# Side-chain edits in a minibinder against a Kineosporia SRPBCC protein

An isoleucine on a β-strand, with acidic residues nearby, marked the site studied on the SRPBCC domain-containing protein from Kineosporia. The binder was a helical miniprotein of 79 residues.

Target sequence: MSTYVQLGRIEAGLPPALVDDDAAVATERLVYVRRVVPGTAGHVWQVLVSPEGTSVWLGHGAVLAGRGETYISDEGDAGVVRSFHPLEQLRLSWQDGAQDESSLVELDLTPVAGGTRLRLWHEGLPPAMRRAMQEKWEHRLDDFARTCL

Starting binder sequence: SREARARLERYLDVIIKMTADPDAREALRKAKRELSGLPTVEEARAFVARVEEEAKTSKHPRQLGLFASVARRALDRMQ

Computed backbone of the complex, before any changes:
Amino acid sequence: MSTYVQLGRIEAGLPPALVDDDAAVATERLVYVRRVVPGTAGHVWQVLVSPEGTSVWLGHGAVLAGRGETYISDEGDAGVVRSFHPLEQLRLSWQDGAQDESSLVELDLTPVAGGTRLRLWHEGLPPAMRRAMQEKWEHRLDDFARTCL
Amino acid sequence: SREARARLERYLDVIIKMTADPDAREALRKAKRELSGLPTVEEARAFVARVEEEAKTSKHPRQLGLFASVARRALDRMQ
């Protein structure tokens, strides 16, 4: 189990030392993206969970309809909304639609000076997928900030 | 086109598998069976449009709405 499978994760039980947004915990074994984006947490959240926002960062046509509801994008991103805490945190299961194995995406928001800090973890991916998914989430969060905010 | 139709059916199977409510799953299976029985894209699009409209007043509006939205976008790409 990697050190960062703990926020709403499989069996977490363990405290990281404060899972940190800096390189001390980022490795090729854990998909983790951190960005500070413009806007308040309220505005960023509203757009992040809107259909126009989710089409950018989660995949075209993906809609987050509520806890327990299924989403699926045109690109094949599919899953279920696991938790939905406005202004604070979103957890989704995620799978490539053709695969049976699912993994967990968590995204949190924190107000900071100059905007809102977004942190995204994607856990439970096979090692072979991690680098591609790291790049994918980085691009998607950058695109979200550029086009929706 | 045959490949595109098979891909759509796989996506609809994913939606069904992820749907927890058994009554909703059965409604989705029924809709998928009806869609699978329609040989032309034109007939499939007409059926999906009816599902999208009827979903609004159905017992399972979000689940059938998702089905219809996914199917409509996939059928539109088959043009």

All structures and effects on binding described here were computed, and none was measured in a laboratory.

At the start, binder helix 1 laid Tyr11, Val14 and Ile15 against target Ile72, set Met18 beside target Ala78 and Gly79, and paired Lys17 with target Asp100. From helix 4, Leu66 met target Thr70, Arg62 formed a salt bridge with target Glu69, and Arg73 and Arg77 did so with target Asp74. Each mutant was made from, and compared with, the best design so far, termed the parent sequence.

## R62E

R62E probably impaired binding, according to the prediction. Binder Arg62 had rested against target Glu69 in a salt bridge, whereas the mutant could not be placed reliably. The edit would bring like charges together, so repulsion was a plausible cause.

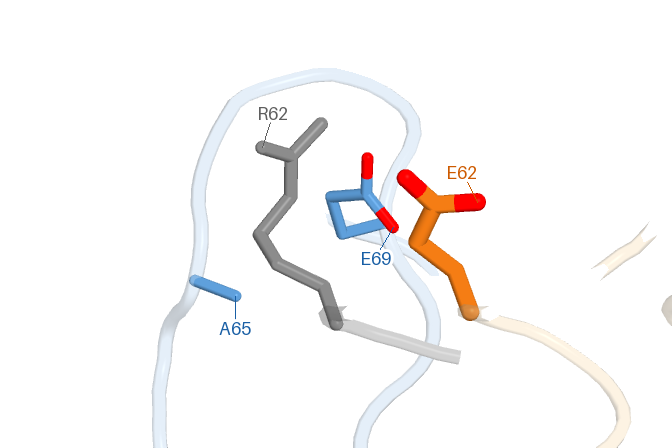
R62E beside target Ala65 and Glu69, with the old side chain gray, the new one orange and target residues blue. Dashes in these pictures mark polar contacts in a single prediction; the description keeps to bonds found in a majority of the models.

## V14H, K17R and R77Y

With V14H, K17R and R77Y on the binder, predicted binding fell below that of the parent sequence. Val14 had touched target Ile72 and Gly97, while Lys17 and Arg77 had paired with target Asp100 and Asp74, respectively. No dependable pose emerged. Crowding at position 14 or lost charge at 77 may have contributed, but the edits were not separated.

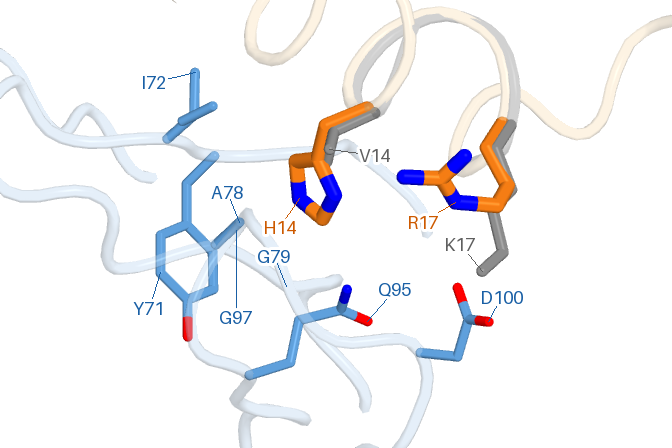
V14H and K17R overlaid on the earlier pose, near target Ile72, Gly97 and Asp100.

## T19A

Here T19A was examined, and it diminished modelled binding. Binder Thr19, in a loop, had only grazed target Thr70, and the mutant's placement was uncertain. So marginal a contact did not explain the loss.

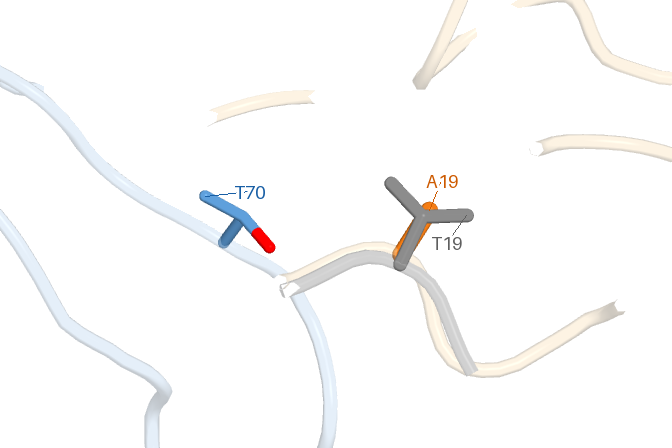
T19A overlaid on the earlier pose, beside target Thr70.

## M18L

Provided M18L was present, the binder's predicted hold tightened greatly. Methionine had lain against target Thr70, Ala78, Gly79 and Gln95. Leucine kept the first three, reached Val80 in place of Gln95, and made a backbone hydrogen bond to Thr70. Binder Arg73 also gained contact with target Gly61. The shorter, branched and less flexible side chain presumably fitted these strands better. M18L was carried forward.

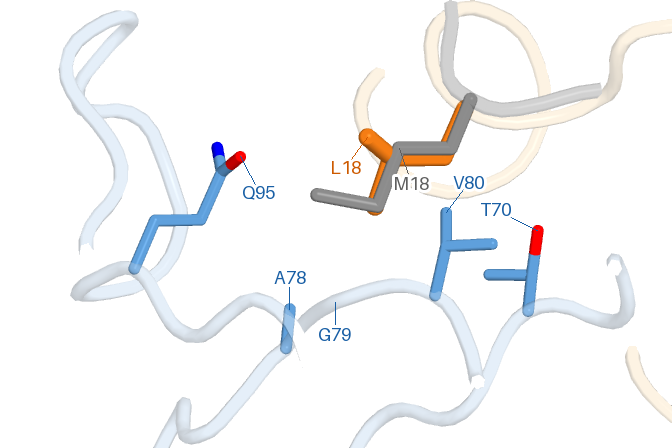
M18L among target Thr70, Ala78, Gly79, Val80 and Gln95.

## R73D

As for R73D, the mutant was predicted to bind far more loosely. Binder Arg73 had touched target Gly61 and formed a salt bridge with Asp74; with aspartate, no convincing arrangement was found. A short acidic side chain would forfeit that pairing and might repel its former partner.

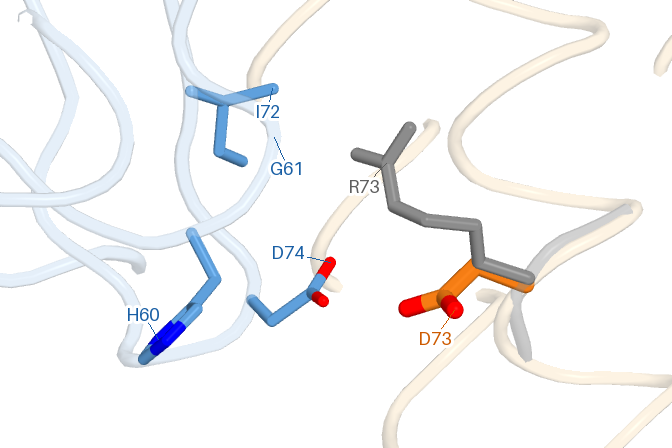
R73D overlaid on the earlier pose, near target His60, Gly61, Ile72 and Asp74.

## A31I

Once A31I was introduced, the computed interaction strengthened greatly. Neither residue at this helix 2 position made steady contact with the target. Elsewhere, binder Leu66 and Val70 closed onto target Ile72, and binder Val14 reached target Ala98. The binder gave up Tyr11's contact with target Gly76, Lys17's salt bridge to Asp100 and Leu18's backbone hydrogen bond to Thr70. The larger side chain may have acted indirectly, by adjusting how the helices packed together. A31I joined the parent sequence.

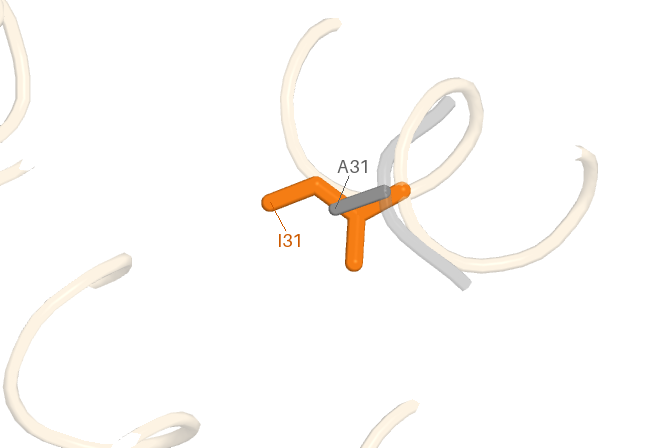
A31I, with the old binder overlaid on the new pose and no target residue close enough to draw.

## Y11R

Y11R probably impaired binding severely, the modelling indicated. Tyrosine had lain against target Ile72 and Asp74 and hydrogen-bonded to the latter's backbone, whereas arginine offered only a salt bridge to Asp74. Binder Leu66 and Val70 left target Ile72, although Leu18 recovered its bond to target Thr70 and Lys17 traded a backbone bond at target Asp100 for a salt bridge. Charge pairing apparently could not replace aromatic packing.

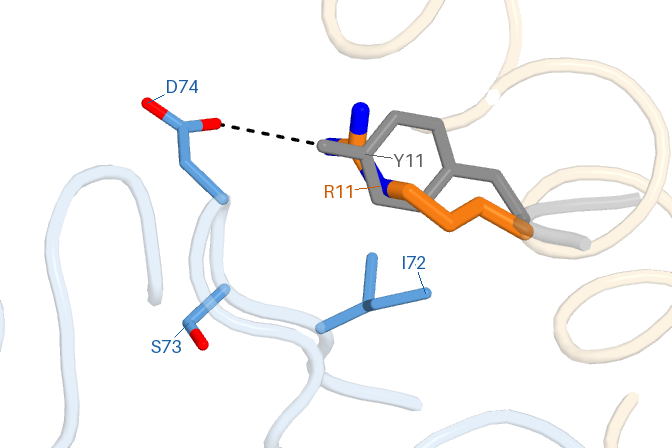
Y11R beside target Ile72, Ser73 and Asp74.

## R7K, V14T and A44L

With R7K, V14T and A44L on the binder, predicted binding rose above that of the parent sequence. Thr14 kept valine's contacts with target Ile72 and Gly97 and added a hydrogen bond to the Ala98 backbone, while binder Leu18 gained target Gln95. Threonine resembles valine in shape but carries a hydroxyl, which may suit this meeting of strand and loop. Binder positions 7 (helix 1) and 44 (helix 3) had no lasting target contact before or after, yet no edit could be credited alone. All three were retained.

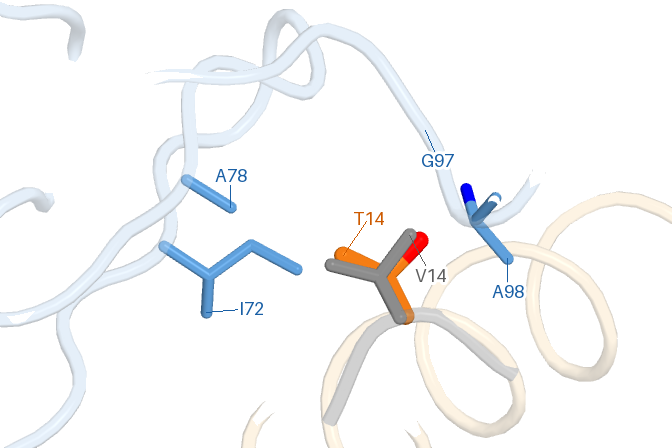
V14T among target Ile72, Ala78, Gly97 and Ala98.

## D13N, L18M and L66F

Here D13N, L18M and L66F were examined together, and modelled binding was greatly diminished. Binder Asp13 had merely brushed target Ala98, Leu18 had occupied the patch around target Val80, and Leu66 had spanned target Thr70 and Ile72. The mutant had no trustworthy pose. Reversing M18L was a likely contributor, though a bulky phenylalanine might also have interfered.

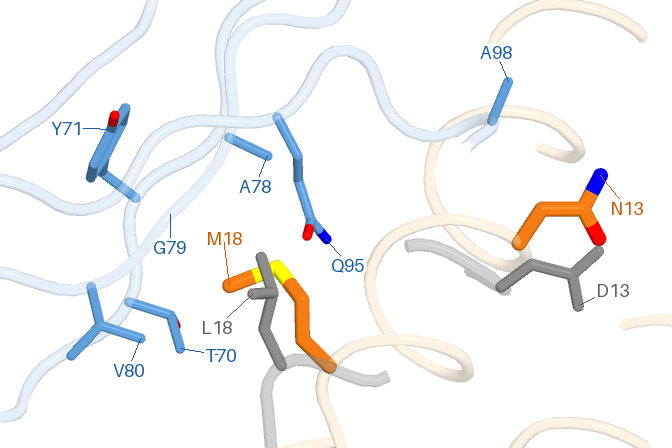
L18M and D13N near target Thr70, Ala78, Val80, Gln95 and Ala98.

## L18F, R62F and R77E

When L18F, R62F and R77E were present, the predicted hold loosened sharply, and the binding geometry became uncertain. Phe18 may have been too large for leucine's place among target Thr70, Ala78 and Val80. The other edits removed the arginines paired with target Glu69 and Asp74, and Glu77 risked repelling the latter. Their individual shares remained unknown.

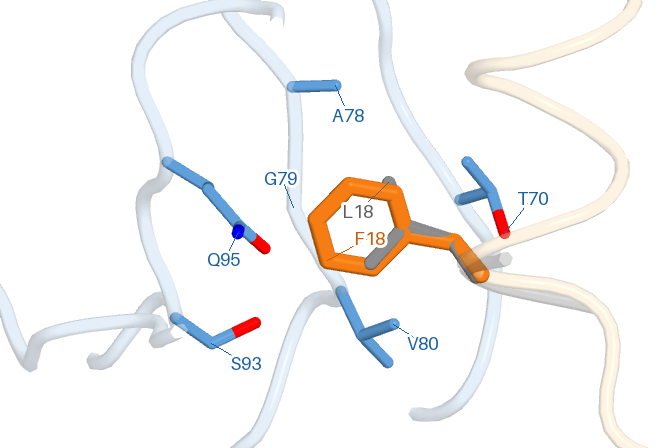
L18F among target Thr70, Ala78, Gly79, Val80 and Gln95.

## R62S

As for R62S, the mutant was expected to bind about as well as the parent sequence, which was kept. Serine lost the salt bridge and scarcely reached target Glu69, while binder Arg73 gained a hydrogen bond to the backbone of target Gly61. The bridge thus seemed dispensable here, suggesting that R62E had suffered mainly from its negative charge.

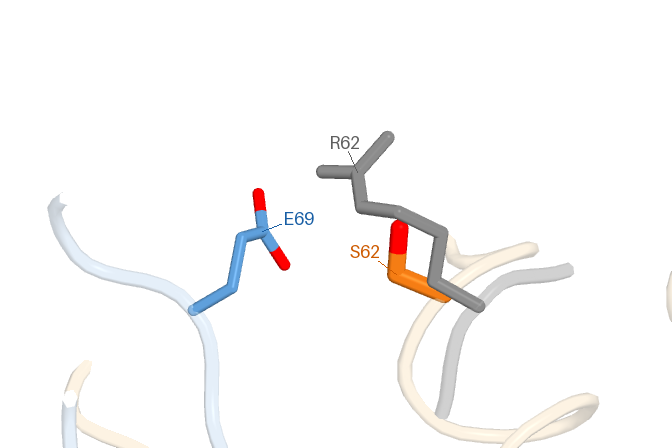
R62S beside target Glu69.

## Y11L, D23E and L44A

Once Y11L, D23E and L44A were introduced, the computed interaction weakened greatly. Leu11 still met target Ile72 but lacked tyrosine's packing and hydrogen bond at Asp74. Binder Ile15, Leu18 and Arg73 lost target Ile72, Gln95 and Gly61, respectively. Binder positions 23 (helix 2) and 44 made no steady target contact in either form. Losing tyrosine was the simplest explanation, although indirect effects of the other edits remained possible.

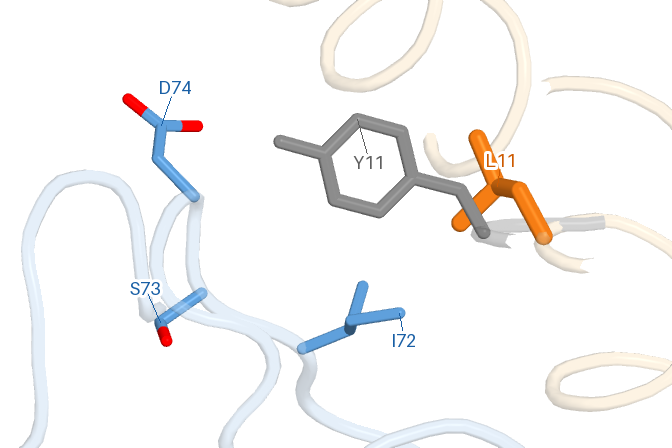
Y11L beside target Ile72, Ser73 and Asp74.

## R73K

In the prediction, R73K probably impaired binding, and by a wide margin. Lysine hydrogen-bonded to the backbone of target Gly61 but lost arginine's packing against Gly61 and Asp74, along with the salt bridge. Positive charge alone seemed insufficient; arginine's longer reach and flat guanidinium group may have let it engage both residues.

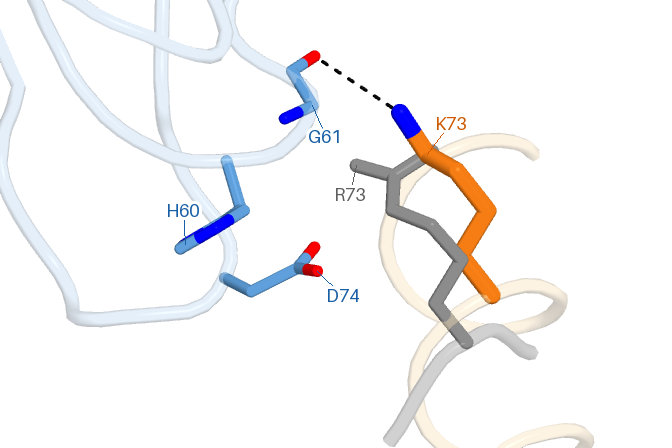
R73K near target His60, Gly61 and Asp74.

## T14Y

With T14Y on the binder, predicted binding dropped far below that of the parent sequence. Tyrosine retained target Ile72 and Gly97 and added Gly76, but the hydrogen bond to Ala98 disappeared, and binder Leu18 lost target Gln95. The large ring may have kept helix 1 from seating closely.

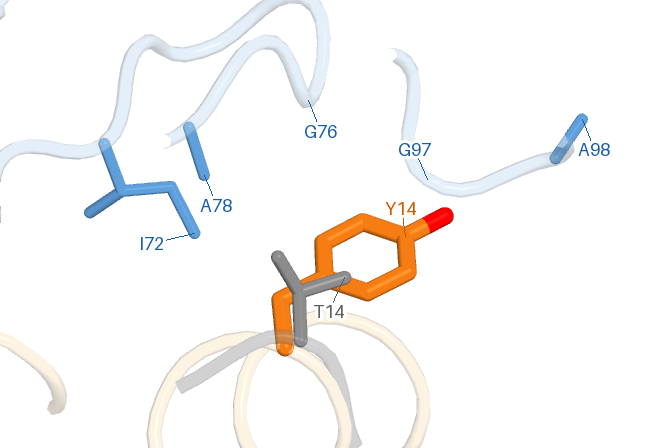
T14Y among target Ile72, Gly76, Gly97 and Ala98.

## I15E

Here I15E was examined, and it greatly diminished modelled binding. Binder Ile15 had rested on target Ile72, whereas the mutant found no well-defined position. Burying a carboxylate against that nonpolar side chain was likely costly.

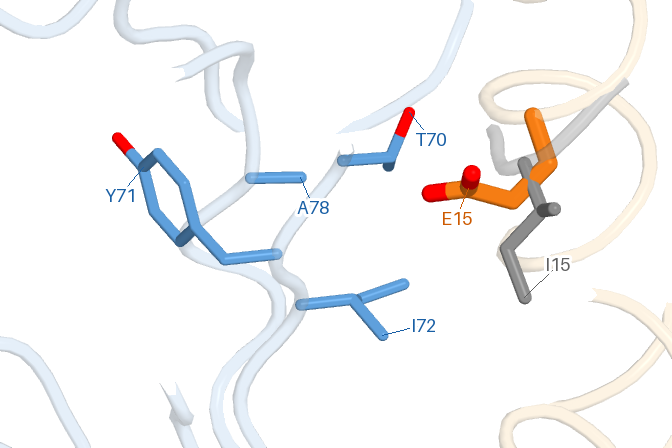
I15E overlaid on the earlier pose, near target Thr70, Tyr71, Ile72 and Ala78.

## Y11A, L18R and L66V

With Y11A, L18R and L66V present, the predicted hold loosened drastically, and no credible complex emerged. Alanine removed the ring that had covered target Ile72 and Asp74, arginine brought charge to the patch around target Val80, and valine shortened the side chain spanning target Thr70 and Ile72. Any of these could have contributed.

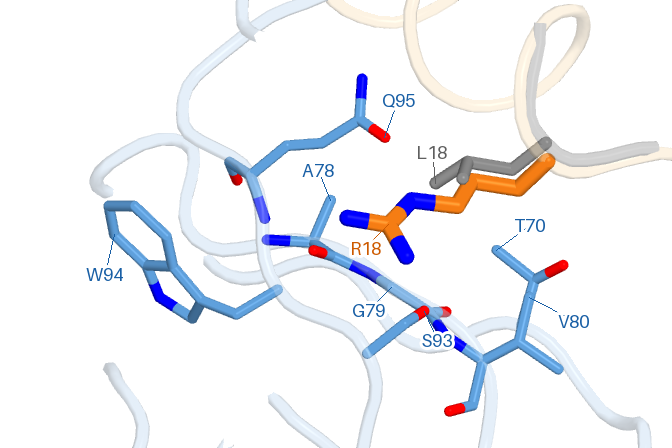
L18R overlaid on the earlier pose, among target Thr70, Ala78, Val80 and Gln95.

## The design carrying R7K, V14T, M18L, A31I and A44L

The best design combined these five edits. It was predicted to bind far better than the starting sequence, through a confidently modelled interface.

Final binder sequence: SREARAKLERYLDTIIKLTADPDAREALRKIKRELSGLPTVEELRAFVARVEEEAKTSKHPRQLGLFASVARRALDRMQ

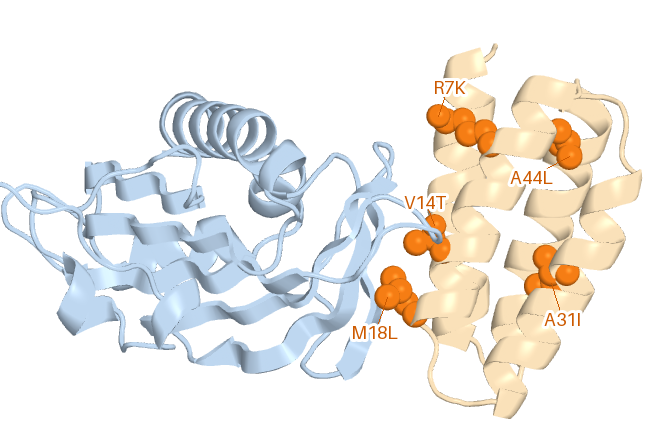
The final complex, with the target pale blue, the binder pale orange and side chains differing from the start as orange spheres.

The predictions favored a binder that surrounded target Ile72 with Tyr11, Thr14, Ile15, Leu66 and Val70. Binder position 11 did best with tyrosine, which both packed and hydrogen-bonded, 14 with a small branched residue, and 15 with a nonpolar one. Leucine at 18 suited the patch around target Ala78 and Val80, while isoleucine at binder position 31 appeared to support the interface indirectly. Target Asp74 was best met by binder Arg73, which lysine could not replace, together with Arg77, which was never edited alone. Binder position 62 tolerated serine, and Thr19 was better left in place.

The predictions disfavored acidic residues facing target Glu69, Ile72 or Asp74, a large ring at binder position 14, and methionine at 18. Phenylalanine and arginine at 18 also appeared unsuitable, though both were seen only alongside other edits.